How can an antibody grip a surface where acidic side chains lie among aromatic and aliphatic ones? Charged groups need polar partners when water is displaced, while their nonpolar neighbors need close packing. The target that poses this problem is a predicted membrane protein from Suttonella ornithocola, possibly just one domain of it.

Target sequence: MKKMIGFNIALFALGGCAMQHGGTASANQVSEWGLYTYGHEVRVFQPCGSETEWWAEADKEGVSEALEKASMAKAEQVGKPYQAVLAKIRHTLPEKATDGFAESYDAAVTITAVELIEPNGVCRES

Starting antibody Fv: VH: QVQLQESGAELVRPGASVKLSCKASGYIDKHDIFNWVKQRPGQGLEWIGNIRPAREKANYNQKFKDKATLTVDKSSNTAYIQLSSPTSEDSAVYYCTRIDGFDEYWGQGTTLTVSA VL: DIQLTQSPALMSASPGEKVTMTCSASSSVSYMYWYQQKPRSSPKPWIYLTSKLQSGVPARFSGSGSGTSYSLTISSMEAEDAATYYCQQSGNFPYTFGGGTKLELK

The two are predicted to dock like this:
Amino acid sequence: MKKMIGFNIALFALGGCAMQHGGTASANQVSEWGLYTYGHEVRVFQPCGSETEWWAEADKEGVSEALEKASMAKAEQVGKPYQAVLAKIRHTLPEKATDGFAESYDAAVTITAVELIEPNGVCRES
Amino acid sequence: QVQLQESGAELVRPGASVKLSCKASGYIDKHDIFNWVKQRPGQGLEWIGNIRPAREKANYNQKFKDKATLTVDKSSNTAYIQLSSPTSEDSAVYYCTRIDGFDEYWGQGTTLTVSA
Amino acid sequence: DIQLTQSPALMSASPGEKVTMTCSASSSVSYMYWYQQKPRSSPKPWIYLTSKLQSGVPARFSGSGSGTSYSLTISSMEAEDAATYYCQQSGNFPYTFGGGTKLELK
């Protein structure tokens, strides 16, 4: 059982538009490119262009499976552990963790979807 | 091969703080981790906590957060566990482990005996 | 904390017998890890990521499972397989170990 991470759900309001995407359960999510590393005791996402490292886990079974396997496959292929893969993920807003493995990282996020995986890609300036 | 050199066996009186060490050979990736595991005689294994040299912040099993202090010296690639106010319940073998992606390395263990 | 319950706590097998031991988690985990420990020795990593054998582990060992139910199987018991086996989960904080299954040679 994971300790509580102080995630907050808020509705986005778009100026001049009556339509919003996302319900209360899915509000305040971000899709962005970053480098994901998976290993024994490692579940880390570093957004492109950032020095921050976030502890990143999915809360639903199967959501991050392909991402985890890609990082591990690259590590086996290269012969060195902890190989980062470029991926575009959807995640909750980052929040500082007060316990668990995430406490030693800059923040924790929940991965809600894995949109794209490019194992040998590099971060690009936006 | 990664090698872990743990400090030698310790015999201490109750209440006397003790610090055990674990020196690792080889290069440390920023994701490398030292773990500490306790095994009392004839008992199973308990995870105490871990520490990443690159971040120097420890994560603790709540059971041990008031007992153990984990530190690391990056320049010597050495991890430490300090046990405060030891009692007979702290008599155990203390293993350090190092996780290197898919490979896990265990030290030989340090026996701590706290005299009754 | 995720509790891991290993069954049986103690078992015996003759050479050539198939051995299966289980590890049940109190809630879902993504992967299970297994360790072999012989008397007066440190635990040895044995199976990682549920089903992958550590280097040097004989092919007669296999691991399987998902969710809350995991197992370690020895297809044909050998004398050197007598040991205590621990399961471990490391996907959820804090890391937890099972209580162990002691496997004896009959």

Residues are numbered sequentially along each chain. Antibody residues carry VH or VL, and unmarked ones belong to the target. All structures and binding outcomes here come from computation, not measurement. Each round is compared with the baseline, the best design so far.

## Round 1

What does VH N59->S / VL L49->H / VL F93->Y do? VH N59 hydrogen-bonds to S104 and lies against F101, VL L49 touches M72, and VL F93 covers G100 and F101.

Predicted binding is essentially unchanged. The tyrosine keeps the ring's contacts, while the other two largely lose theirs. A new bond from VH K57 to the E103 backbone may compensate.

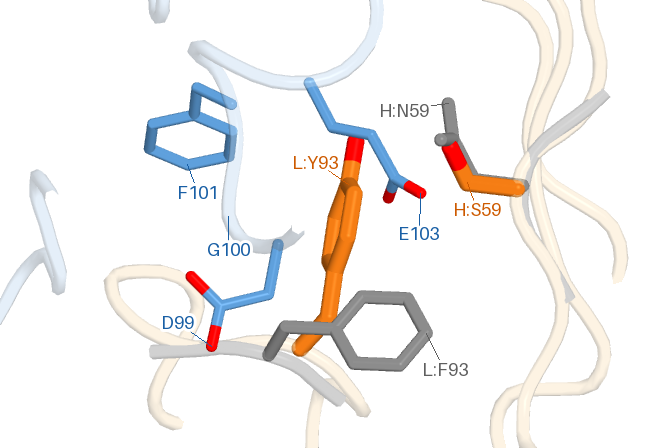
VL F93->Y and VH N59->S near G100, F101 and E103, with old side chains gray, new ones orange and target residues blue. The close-ups each come from a single predicted structure, whose polar contacts are dashed; the text goes by what most predictions agree on, which may be fewer bonds.

## Round 2

How does VH R52->I / VL N92->W fare? VH R52 hydrogen-bonds to Y105 and the E41 backbone, while VL N92 grazes F101.

The pair is expected to hurt, and its modelled placement is unreliable. Isoleucine cannot make arginine's side-chain hydrogen bonds, though the bulky tryptophan could also be responsible.

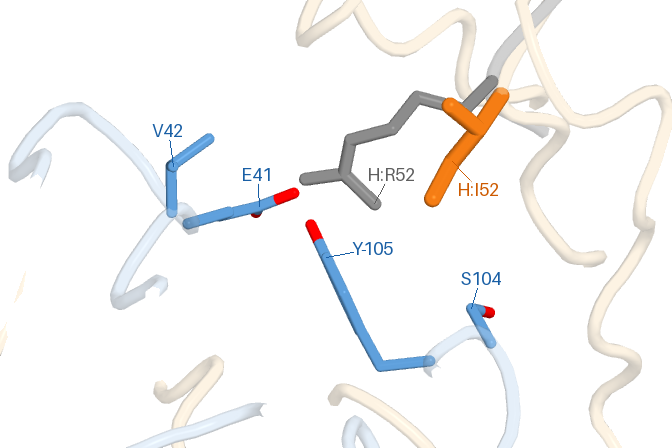
VH R52->I beside E41, V42, S104 and Y105.

## Round 3

What follows from VH E56->G / VH D100->S? VH E56 has no lasting target contact, and VH D100 rests on P81.

The calculation favors this pair, which becomes the baseline. The glycine makes no steady contact and the serine only brushes P81 and Y82, so contacts do not explain the gain. Removing two negative charges may ease the approach to an acidic target.

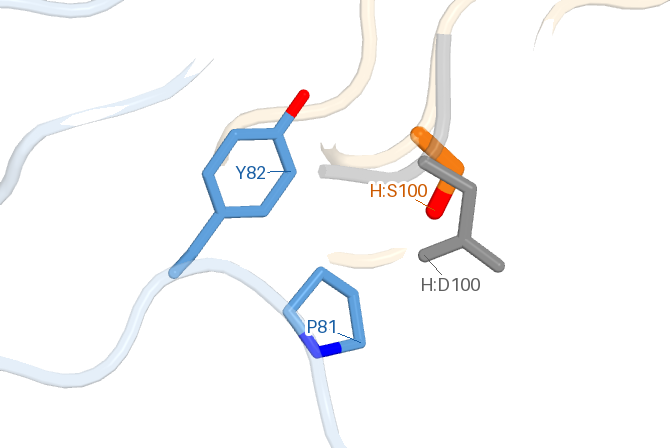
VH D100->S beside P81 and Y82.

## Round 4

What about VH R55->K / VL L49->I? VH R55 forms salt bridges with E53 and D106 and bonds to the S104 backbone. VL L49 sits against M72.

A weaker binder is expected. Isoleucine still meets M72, but lysine keeps only the E53 bridge among those polar links. Arginine's broad guanidinium group probably serves several partners better than a single amine can.

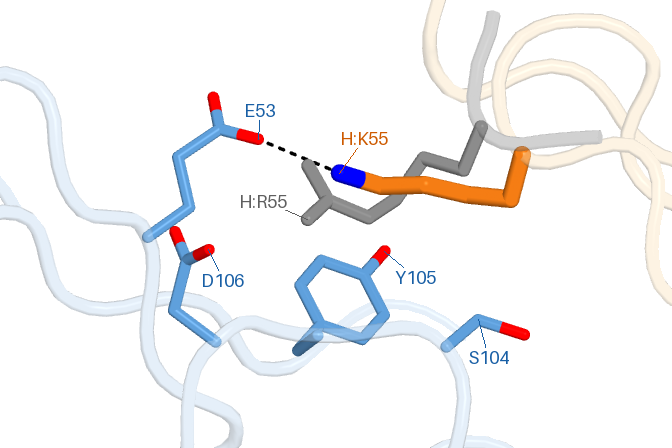
VH R55->K among E53, S104, Y105 and D106.

## Round 5

Where does VL N92->S / VL F93->E lead? VL N92 skims F101, and the VL F93 ring lies on G100 and F101.

This is predicted to impair binding severely, and no dependable complex emerges. The likely cause is a carboxylate replacing a ring on a nonpolar patch, although the serine's share is unknown.

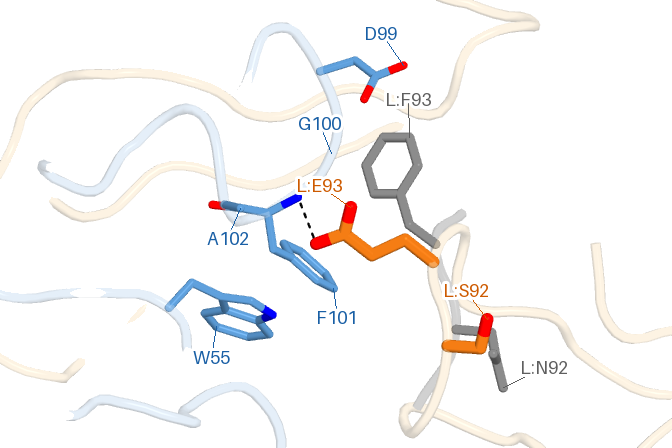
VL F93->E and VL N92->S near D99, G100 and F101.

## Round 6

How does the VH CDR3 loop take VH I99->Y / VH S100->A / VH G101->R? VH I99 contacts H40 and E41, VH S100 brushes P81 and Y82, and the VH G101 backbone bonds to Y82.

The set is disfavored by the calculation. Tyrosine touches only H40, arginine loses the Y82 bond, and neighboring VH F102 leaves G39 and H40. The larger side chains may crowd the loop out of position.

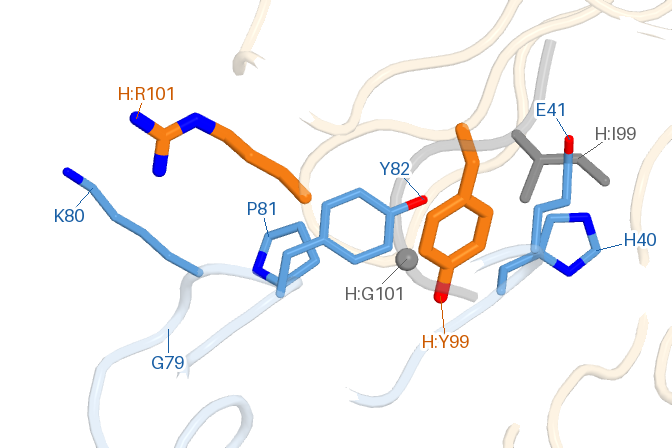
VH I99->Y and VH G101->R near H40, E41, P81 and Y82.

## Round 7

What is the effect of VH D29->N / VH S100->D? VH D29 leans on Y82, and VH S100 lightly touches P81 and Y82.

These substitutions are expected to hurt. Asparagine keeps the Y82 contact and aspartate regains P81, but VL S90 loses its H40 bond. Together with round 3, this hints that aspartate suits VH 100 poorly, though neither round isolates it.

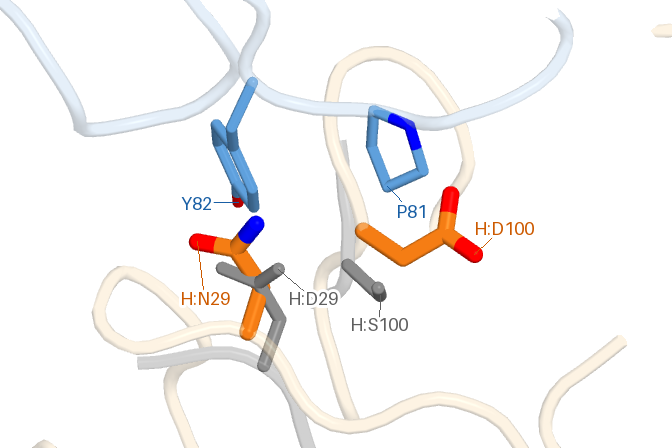
VH D29->N and VH S100->D beside P81 and Y82.

## Round 8

What happens with VH G101->D / VH F102->L / VL Y31->W? VH G101 bonds to Y82, VH F102 nestles against Y38, G39, H40 and M72, and VL Y31 grazes Y38, E68 and M72.

The variant is expected to be a much weaker binder, with no trustworthy placement. Adding a charge at the glycine or removing the phenyl ring could disturb the loop's fit, as could the larger tryptophan.

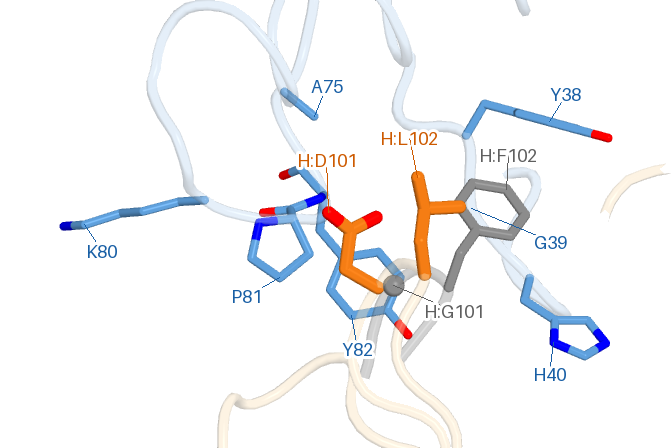
VH G101->D and VH F102->L near Y38, G39, H40 and Y82.

## Round 9

What comes of VH I33->F / VH I99->N? Both isoleucines touch E41, and VH I99 also meets H40.

The calculation sees little difference, so the baseline stays. Asparagine hydrogen-bonds to H40 and E41, and phenylalanine reaches Y105. However, VH R52 loses Y105 and VH R55 loses its S104 bond, so gains and losses may cancel.

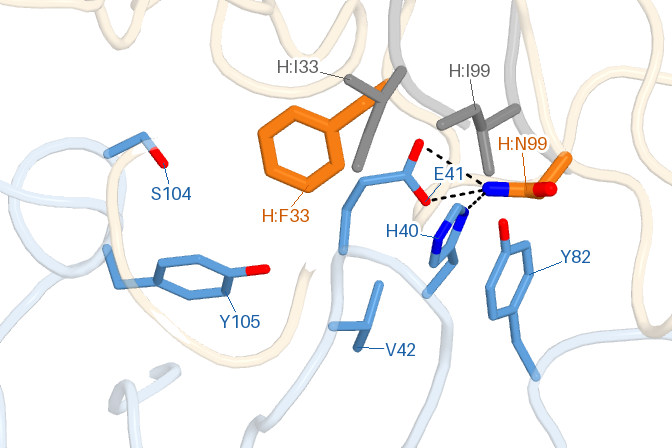
VH I99->N and VH I33->F near H40, E41 and Y105.

## Round 10

How does VH N50->Y / VL Y95->P turn out? Both old residues hydrogen-bond to E41, and VL Y95 also presses on E41 and F101.

The pair is predicted to improve binding greatly and is carried forward. VH Y50 bonds to the G100 and F101 backbones and lies against both residues and S104. Proline keeps the F101 contact, and VH H31 gains V44 and Y105. Better packing may outweigh the lost E41 bonds, but neither substitution can be credited alone.

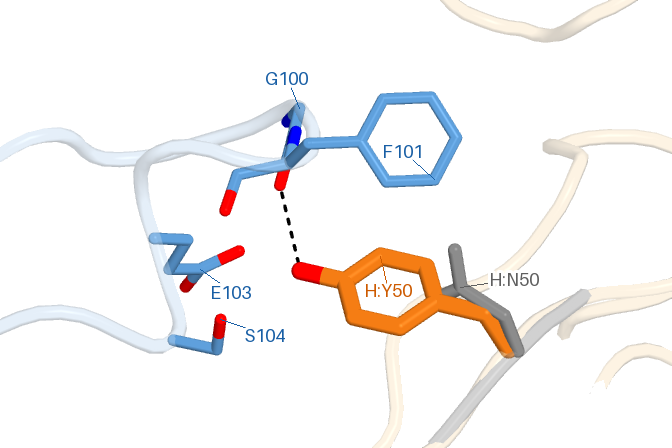
VH N50->Y beside G100, F101, E103 and S104.

## Round 11

What does VH S100->G / VL S90->L bring? The VH serine skims P81 and Y82, and the VL serine skims H40, E41 and F101.

The calculation disfavors it. Glycine keeps the faint contacts, and leucine settles against H40. A nonpolar group may suit this polar spot poorly, or glycine may loosen the VH loop.

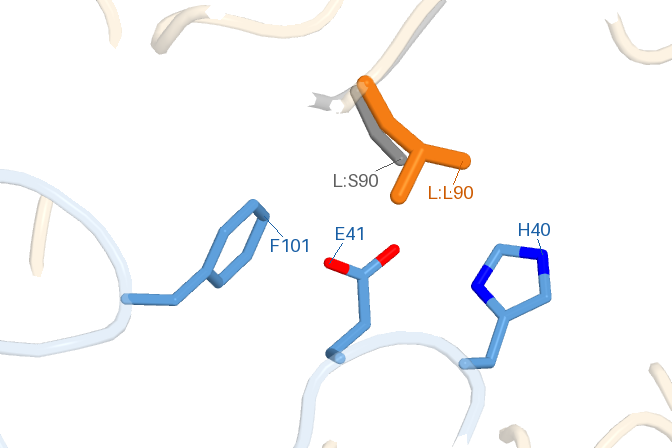
VL S90->L near H40, E41 and F101.

## Round 12

What about VH K57->R / VH S100->L? VH K57 forms a salt bridge with E103, while VH S100 is only loosely in touch with P81 and Y82.

Expected binding stays about level, and neither is kept. Arginine trades the bridge for a bond to the E103 backbone. Leucine remains at the margin, which suggests room for a larger side chain there.

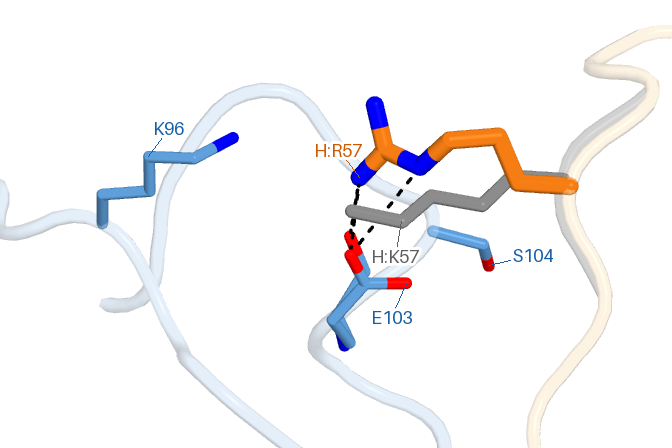
VH K57->R near K96, E103 and S104.

## Round 13

How does VH Y50->K / VH R55->K / VL Y33->V compare? VH Y50 engages G100, F101 and S104, VH R55 bridges E53 and D106, and VL Y33 rests on H40.

Impaired binding is predicted. The antibody shifts, and VH K50 bonds to the E41 backbone, while VH K55 and VL V33 hardly reach E53 and H40 respectively. The lost bridges and aromatic packing probably both matter.

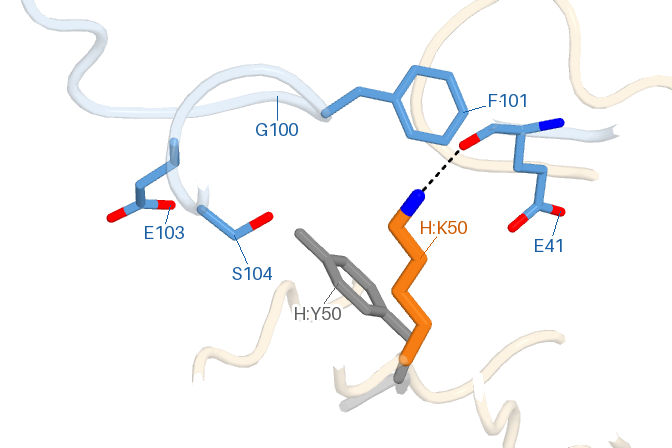
VH Y50->K near E41, G100, F101 and S104.

## Round 14

What results from VL Y33->K / VL S90->T? VL Y33 lies against H40, and VL S90 brushes H40, E41 and F101.

The pair is expected to hurt, even though threonine gains a bond to E41 and lysine still touches H40. A flexible, charged chain may be a poorer partner for histidine than a flat ring.

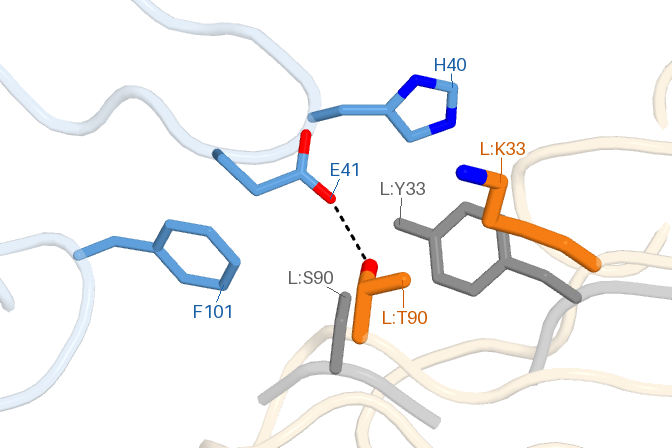
VL S90->T and VL Y33->K near H40, E41 and F101.

## Round 15

What does VH H31->Y / VH Y50->N / VL G91->S do? VH H31 touches V42, V44 and Y82 and bonds to Y105. VH Y50 bonds to the G100 and F101 backbones, and VL G91 has no steady contact.

A stronger binder is expected, and all three are kept. The antibody shifts, with VH Y31 covering T37, V42, V44 and Y82 and hydrogen-bonding to E53 and Y82. VH N50 and VH N35 regain E41, while VL S91 makes no steady contact. The new tyrosine plausibly helps by combining packing with polar bonds, and a tyrosine at VH 50 is evidently dispensable in this setting.

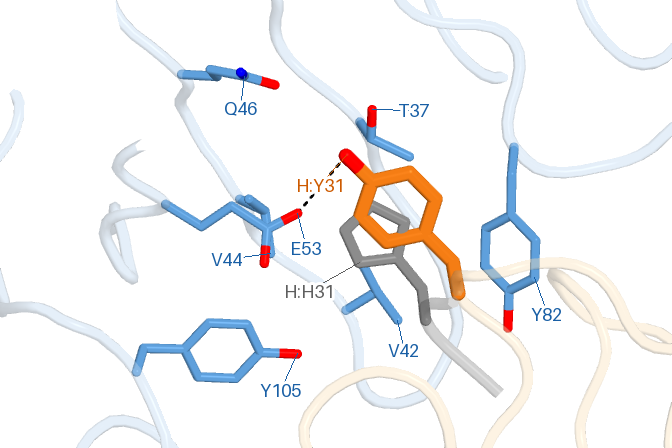
VH H31->Y among T37, V42, V44, E53 and Y82.

## What the predictions favor

The round 15 design is the best overall, with a confidently modelled interface and far stronger predicted binding than the start. It carries VH H31->Y / VH E56->G / VH D100->S / VL G91->S / VL Y95->P.

Final design: VH: QVQLQESGAELVRPGASVKLSCKASGYIDKYDIFNWVKQRPGQGLEWIGNIRPARGKANYNQKFKDKATLTVDKSSNTAYIQLSSPTSEDSAVYYCTRISGFDEYWGQGTTLTVSA VL: DIQLTQSPALMSASPGEKVTMTCSASSSVSYMYWYQQKPRSSPKPWIYLTSKLQSGVPARFSGSGSGTSYSLTISSMEAEDAATYYCQQSSNFPPTFGGGTKLELK

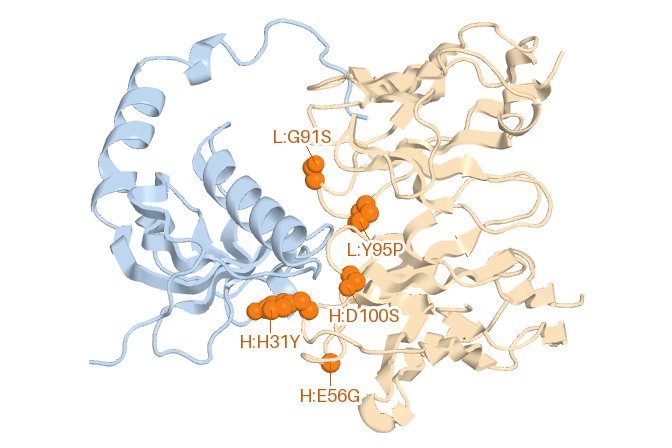
The final complex, with the target pale blue, the antibody pale orange and side chains that differ from the start as orange spheres.

The predictions favor arginines at VH 52 and VH 55 for the region of E53, Y105 and D106, with asparagines at VH 35 and VH 50 bonding to E41. Rings cover the less polar surfaces: VH Y31 on V42, V44 and Y82, VH F102 on Y38, H40 and M72, VL Y33 on H40, and VL F93 on F101, which VL P95 also touches. Glycine at VH 101 and serine at VL 90 suit the approach to H40.

Most substitutions come in groups, so the cautions are inferences. Avoid acids at VH 100 and VL 93, lysine at VH 55, large or charged side chains at VH 101, and loss of the rings at VH 102 and VL 33. An added hydrogen bond does not by itself assure a predicted gain.